# Mutating a nanobody against an Embecovirus non-structural protein

Target, an Embecovirus non-structural protein (possibly one domain): MAVSYADNPNHFINFPLTQFDGSVLNYKGLQSQLLDEGVDCKIQTAPHISLTMLDIQPEDYISVDVAIQEVIDDMHWGEGFQIKFDNPHILGRCLVLDVKGVEELHDDLVNYIRDKGCVADQSRKWIGHCTIAQFTDAALSIKENVDFINSMQFNYKITINPSSPARLEIVKLGAEKKDGFYETVVSHWMGIRH

Starting nanobody, numbered sequentially along its chain: QVQLVESGGGLVQAGGSLRLSCAASGFTLRVLGVAWYRQAPGKEREWVAAIGSSESNTKYADSVKGRFTISRDNAKNTVYLQMNSLKPEDTAVYYCYVDRGKQYWGQGTQVTVSA

A model of the two together, with the target as the first chain:
Amino acid sequence: MAVSYADNPNHFINFPLTQFDGSVLNYKGLQSQLLDEGVDCKIQTAPHISLTMLDIQPEDYISVDVAIQEVIDDMHWGEGFQIKFDNPHILGRCLVLDVKGVEELHDDLVNYIRDKGCVADQSRKWIGHCTIAQFTDAALSIKENVDFINSMQFNYKITINPSSPARLEIVKLGAEKKDGFYETVVSHWMGIRH
Amino acid sequence: QVQLVESGGGLVQAGGSLRLSCAASGFTLRVLGVAWYRQAPGKEREWVAAIGSSESNTKYADSVKGRFTISRDNAKNTVYLQMNSLKPEDTAVYYCYVDRGKQYWGQGTQVTVSA
Repeated sequence: MAVSYADNPNHFINFPLTQFDGSVLNYKGLQSQLLDEGVDCKIQTAPHISLTMLDIQPEDYISVDVAIQEVIDDMHWGEGFQIKFDNPHILGRCLVLDVKGVEELHDDLVNYIRDKGCVADQSRKWIGHCTIAQFTDAALSIKENVDFINSMQFNYKITINPSSPARLEIVKLGAEKKDGFYETVVSHWMGIRH
Repeated sequence: QVQLVESGGGLVQAGGSLRLSCAASGFTLRVLGVAWYRQAPGKEREWVAAIGSSESNTKYADSVKGRFTISRDNAKNTVYLQMNSLKPEDTAVYYCYVDRGKQYWGQGTQVTVSA
């Protein structure tokens, strides 16, 4: 059978950066630079990493949550799980950061979720990124704005240790809430297998 | 509005037990992760325990493993922290915490463990 893709997704697996103190990950500095320069944009108040898109129903939530736990149990934690953020750039109408260190996590989540009979991942190649602002078409038509954005620099790492609290979520698309937050339908804490 | 209210704190002798409650109003906890933190005088707030959507998805700080148990009762929209074998170093204000894209904290409940 051919692999089924979530090309019209209704959920995704979220790694929210709001779970960390803003001082730990200094993306707000980039947002301030945009505002100070006067670039017309809407800042992202809920920055996150979309680990995979899903096409699932509520009856699948338990199976996907079990797959998440199985991935976490099988992770090679070593001296901690590191996530790197760098290379601010324009993707579509957004200022995004490249996200490195989550490729194996992405691949394992997709494989374990598919092993449960659930639809995960899109047919296009997954690339880790984190949106921190969205521009208008008008703002991007101004050369000075594009030049400023392309000059921006950022480099930061998070280390997630097995003894530190961090979580993954299953969130529902299309259920937009005030302030731009998605509806969480499952929350799963990471940690050491026991 | 969203509100978290802790209760069940108090004064207890070392070796004793307390059960803390965190009741939510203005939203449903059923699918949300909930954590307990504590803050002793002059110290930074530290994580104690967490529970996910599944009751079996629980995590504990090393200092409380085997002594504390986190649980949830979704029908009562409440999360509990059962604290056994209490030590003087467990003395702190205990806070429950939910992240719904914004961080929500309760007002705290004082736990004092006497020698």

All structures and binding effects described here are predicted by computation, and none has been measured.

## 1. p.Asn57Ala

This CDR2 mutation makes the modelled interaction much weaker. In the starting design, our initial baseline, Asn57 lies against target His188 and Trp189, hydrogen bonding to the histidine and to the tryptophan's backbone. Alanine's methyl group can form neither bond, which may explain why the variant cannot be reliably placed on the target.

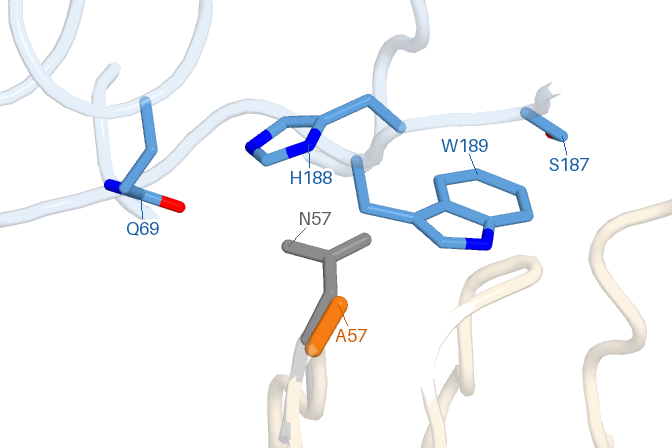
Close-up of p.Asn57Ala laid onto the baseline pose, with the old side chain gray, the new one orange, and target residues including His188 and Trp189 blue. These views use one predicted model apiece and draw its polar contacts as dashes; the description keeps to bonds found in a majority of the models.

## 2. p.Gly33Leu

Leucine at this CDR1 position is predicted to destabilize the complex severely. Gly33 hydrogen bonds through its backbone to target Ser187. The variant's contacts are uncertain, but such a close backbone approach probably leaves little room for a bulky side chain.

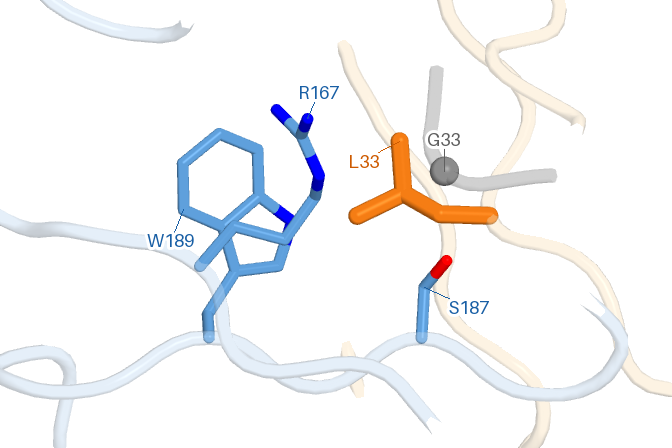
The p.Gly33Leu mutation with target Arg167, Ser187 and Trp189.

## 3. p.Asn57Ser

With serine at CDR2 position 57, the nanobody is expected to be a far weaker binder, and no dependable binding mode emerges. Serine can hydrogen bond, but it may be too short to bridge target His188 and the Trp189 backbone as asparagine does.

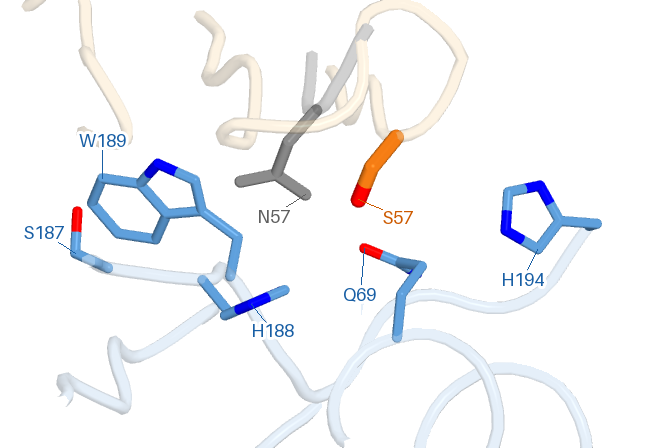
The p.Asn57Ser mutation with target Gln69, His188 and Trp189.

## 4. p.Gly101Arg

The modelled interaction gets much weaker with this CDR3 mutation. Gly101 only grazes target Phe181, and the variant's placement is unresolved, so contacts do not explain the loss. The loop may need glycine's flexibility, or tolerate extra positive charge poorly.

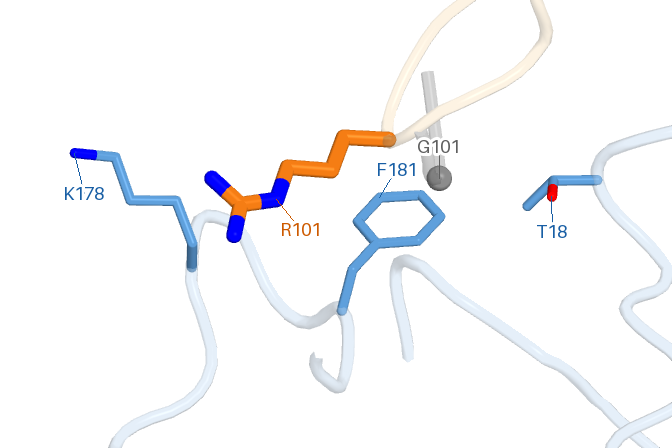
Target Thr18, Lys178 and Phe181 around p.Gly101Arg.

## 5. p.Asp99Gly

Removing this CDR3 side chain is predicted to destabilize the complex greatly. Asp99 forms a salt bridge with target Arg167 and a hydrogen bond to the target's Gln19 backbone. Glycine has no carboxylate for either role and may also loosen the loop. The variant finds no convincing fit.

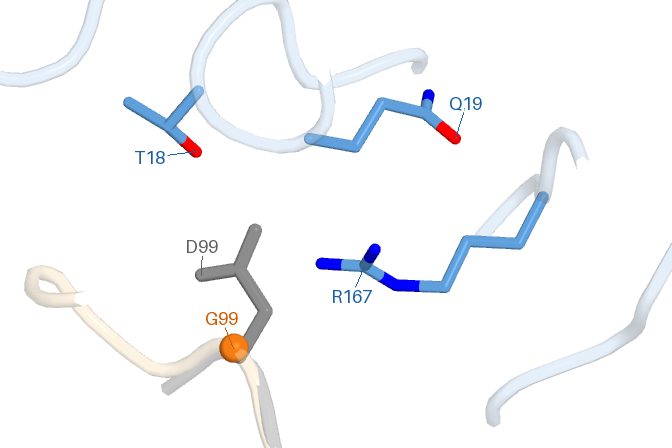
The p.Asp99Gly variant laid onto the baseline pose, with target Thr18, Gln19 and Arg167.

## 6. p.Lys59Asn

This CDR2 variant is expected to be a much weaker binder. Lys59 rests against target Trp189 and Met190, whose nonpolar surfaces suit its long hydrocarbon stem. Asparagine probably lacks the reach to cover them, although its own contacts cannot be assigned.

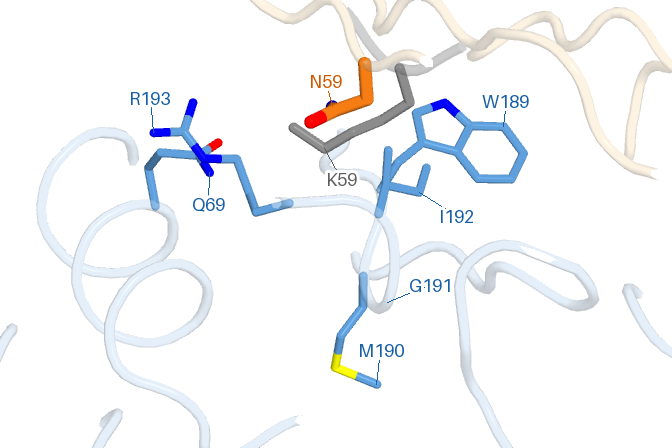
The p.Lys59Asn mutation with target Trp189, Met190 and Gly191.

## 7. p.Asn57Asp

Aspartate at CDR2 position 57 sharply weakens the modelled interaction and leaves the binding geometry in doubt. It matches asparagine in size, but adds a negative charge and cannot donate a side-chain hydrogen bond. Together with alanine and serine, this suggests that target His188 and Trp189 favor the complete neutral amide.

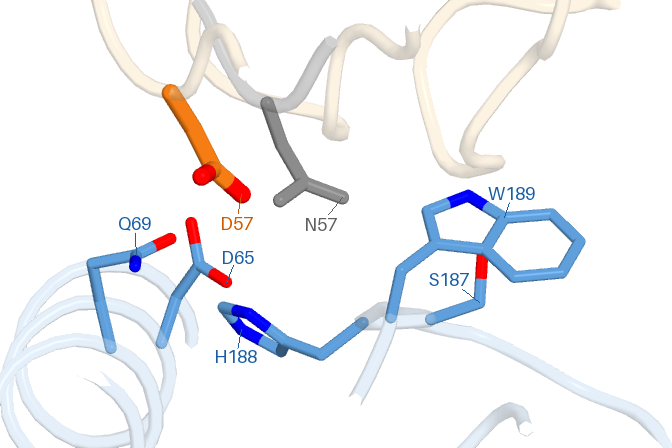
Target Asp65, His188 and Trp189 around p.Asn57Asp.

## 8. p.Gln103Ala

Trimming this CDR3 residue to alanine is predicted to destabilize the complex markedly. Gln103 hydrogen bonds to the backbone of target Thr18, which a methyl group cannot do. No reliable arrangement remains, so that bond may help hold CDR3 in place.

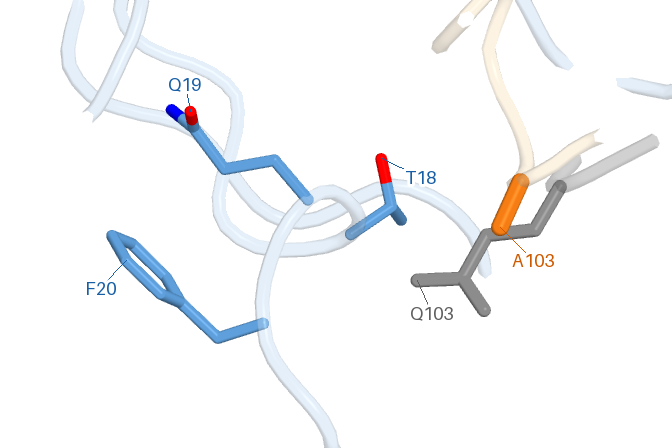
The p.Gln103Ala mutation with target Thr18, Gln19 and Phe20.

## 9. p.Ala50Ile

A far weaker binder is expected from this CDR2 mutation. Ala50, like the nanobody's Ala35, sits against target Trp189. The small alanines plausibly leave space for the indole ring that isoleucine would take away, though the variant's model is too uncertain to confirm a clash.

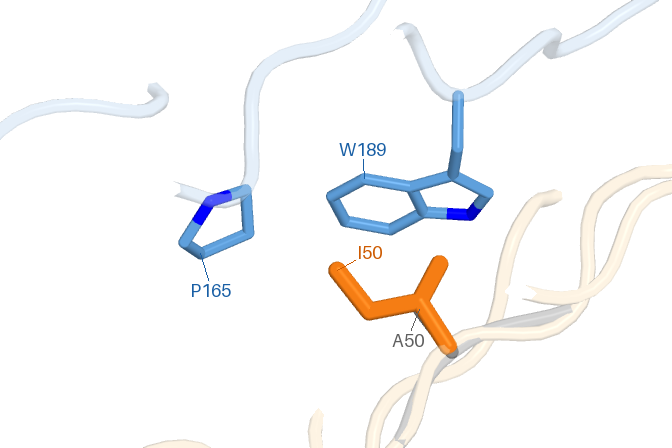
The p.Ala50Ile variant laid onto the baseline pose, with target Pro165 and Trp189.

## 10. p.Leu32Phe

Phenylalanine here in CDR1 makes the modelled interaction much weaker. Leu32 nestles against target Thr184, while the new ring has no well-defined placement. Both side chains are hydrophobic, so size or shape is the likelier problem.

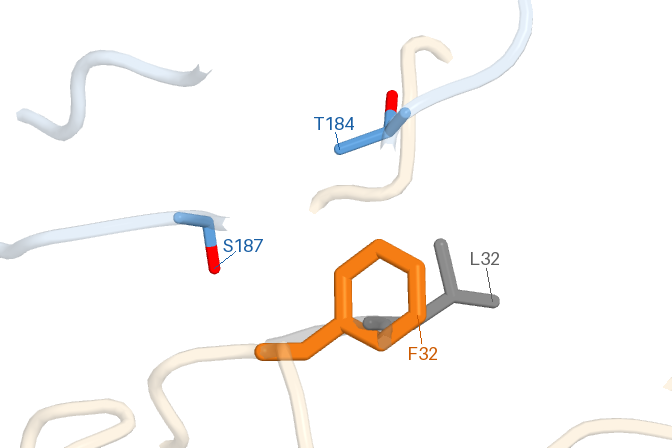
Target Thr184 and Ser187 beside p.Leu32Phe.

## 11. p.Ser53Arg

This CDR2 mutation is predicted to destabilize the complex heavily. Ser53 touches target Val186 and hydrogen bonds to the Ser187 backbone through both its own backbone and its hydroxyl. Arginine is probably too large for that close pairing, and the variant has no trustworthy bound structure.

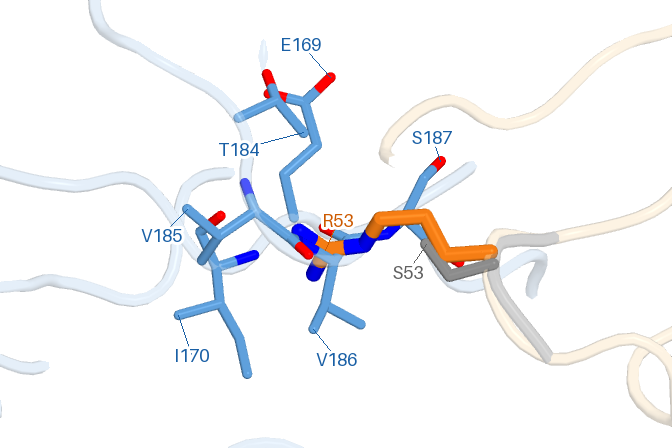
The p.Ser53Arg variant laid onto the baseline pose, with target Glu169, Val186 and Ser187.

## 12. p.Lys102Gln

The modelled interaction gets stronger with this CDR3 mutation, and the variant becomes the baseline. Lysine and glutamine both merely brush target Phe181, so direct contacts do not explain the gain. Shedding a positive charge might help a loop whose Arg100 starts out near target Lys177.

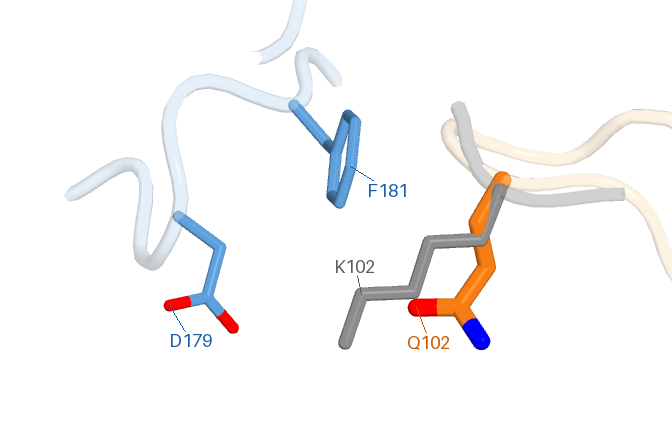
Target Asp179 and Phe181 beside p.Lys102Gln.

## 13. p.Lys59Ser

Added to the Gln102 baseline, this CDR2 mutation is expected to give a much weaker binder. Lys59 here lies along target Trp189, Met190 and Gly191, whereas serine only skims Trp189 and Gly191. As with asparagine, insufficient length is the likely cause.

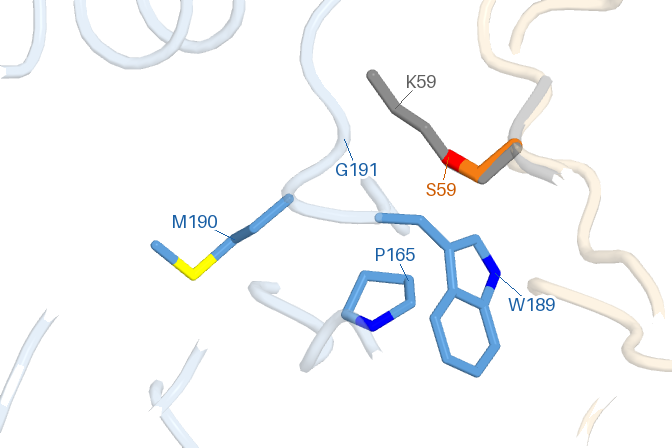
The p.Lys59Ser mutation with target Trp189, Met190 and Gly191.

## 14. p.Val31Asn

Asparagine at this CDR1 position is predicted to stabilize the complex, and it joins Gln102 in the baseline. Like valine, it contacts target Val185 and hydrogen bonds through its backbone to target Ser187, so local contacts offer no explanation. Elsewhere, nanobody Tyr97 gains a hydrogen bond to the target's Gln19 backbone, perhaps reflecting a small, helpful shift in how the loops sit.

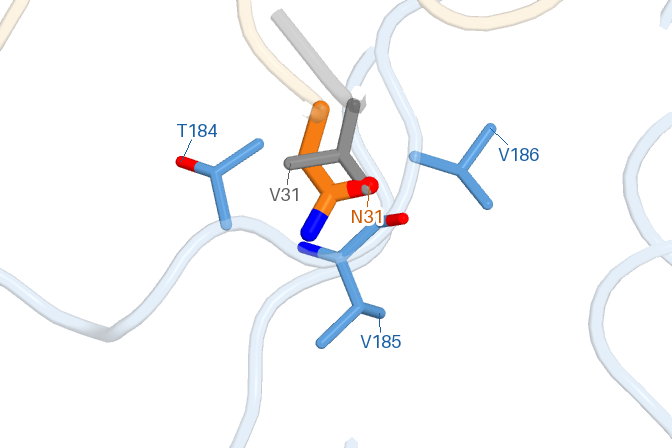
Target Thr184, Val185 and Val186 around p.Val31Asn.

## 15. p.Ile51Trp

Against the baseline carrying Asn31 and Gln102, this CDR2 mutation greatly weakens the modelled interaction. Ile51 hydrogen bonds to target Trp189 through its backbone. Tryptophan could in principle keep that bond, but its bulk may distort the strand; the variant's contacts remain undetermined.

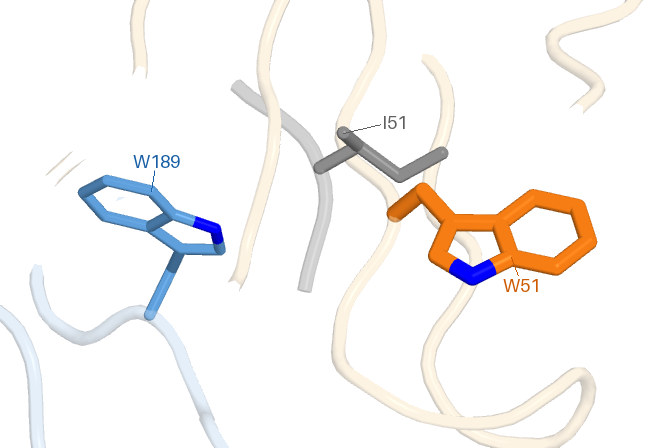
The p.Ile51Trp mutation with target Trp189.

## 16. p.Ser53Arg

On the updated baseline, arginine at CDR2 position 53 again gives a far weaker predicted binder, with no clear binding mode. Ser53 still fits against target Val186 and bonds to the Ser187 backbone, so the same shortage of room presumably applies.

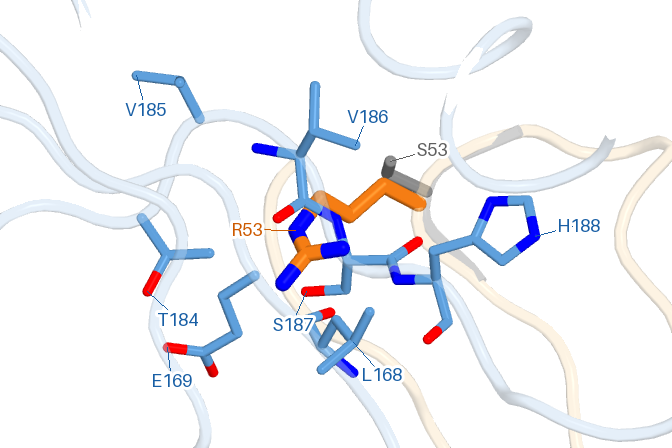
The p.Ser53Arg variant laid onto the baseline pose, with target Val186, Ser187 and His188.

## 17. p.Asp99His

Histidine at this CDR3 position is predicted to destabilize the complex severely. Asp99 now hydrogen bonds to target Thr18 and the Gln19 backbone, and holds target Arg167 through a salt bridge and a bond from its own backbone. Histidine's contacts cannot be established. Like glycine, it lacks the negative charge, which points to the carboxylate as the important feature.

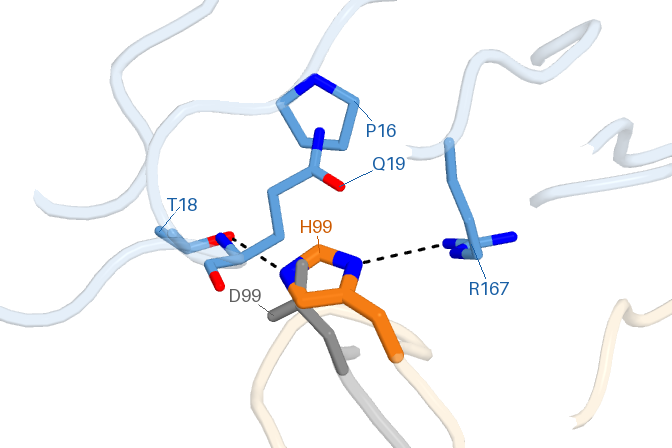
Target Pro16, Thr18, Gln19 and Arg167 around p.Asp99His.

## 18. p.Leu32Phe

Repeated on the current baseline, this CDR1 mutation once more makes the modelled interaction much weaker. Leu32 still leans on target Thr184, and the variant again lacks a credible fit. Changing its neighbor to Asn31 apparently does not make room for the ring.

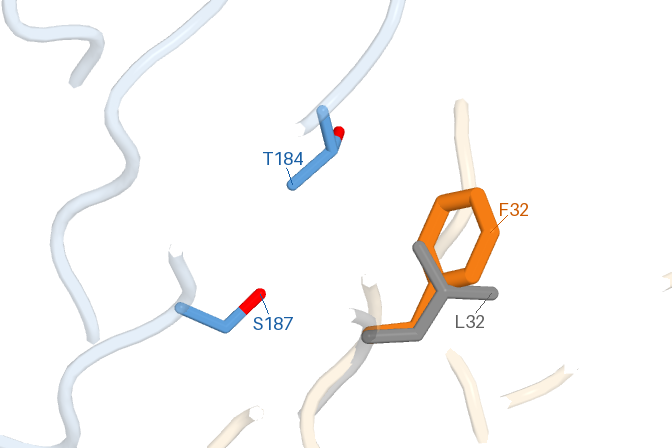
The p.Leu32Phe variant laid onto the baseline pose, with target Thr184 and Ser187.

## What this target wants from a binder

The best design carries p.Val31Asn and p.Lys102Gln. Its interface is modelled with confidence, and it is expected to be a much stronger binder than the starting nanobody.

Final sequence: QVQLVESGGGLVQAGGSLRLSCAASGFTLRNLGVAWYRQAPGKEREWVAAIGSSESNTKYADSVKGRFTISRDNAKNTVYLQMNSLKPEDTAVYYCYVDRGQQYWGQGTQVTVSA

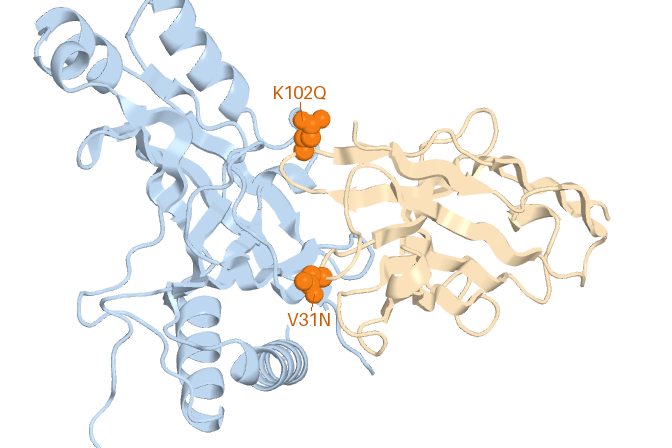
The whole final complex, with the target pale blue, the nanobody pale orange, and the side chains from p.Val31Asn and p.Lys102Gln as orange spheres.

The predictions favor a close fit of CDR1 and CDR2 along the target stretch from Thr184 to Gly191. On the nanobody, that means small residues at Gly33, Ala50 and Ser53, aliphatic side chains at Leu32 and Ile51, a neutral amide at Asn57, and a long side chain at Lys59. In CDR3, they favor the acidic Asp99 against target Arg167, and Gln103 reaching the backbone of target Thr18 and Gln19.

The predicted gains come from neutral amides at positions 31 and 102, where the existing contacts are preserved. The models argue against adding bulk at the close-fitting positions, shortening Asn57, Lys59 or Gln103, making position 57 acidic, removing the charge of Asp99, or replacing Gly101 with arginine.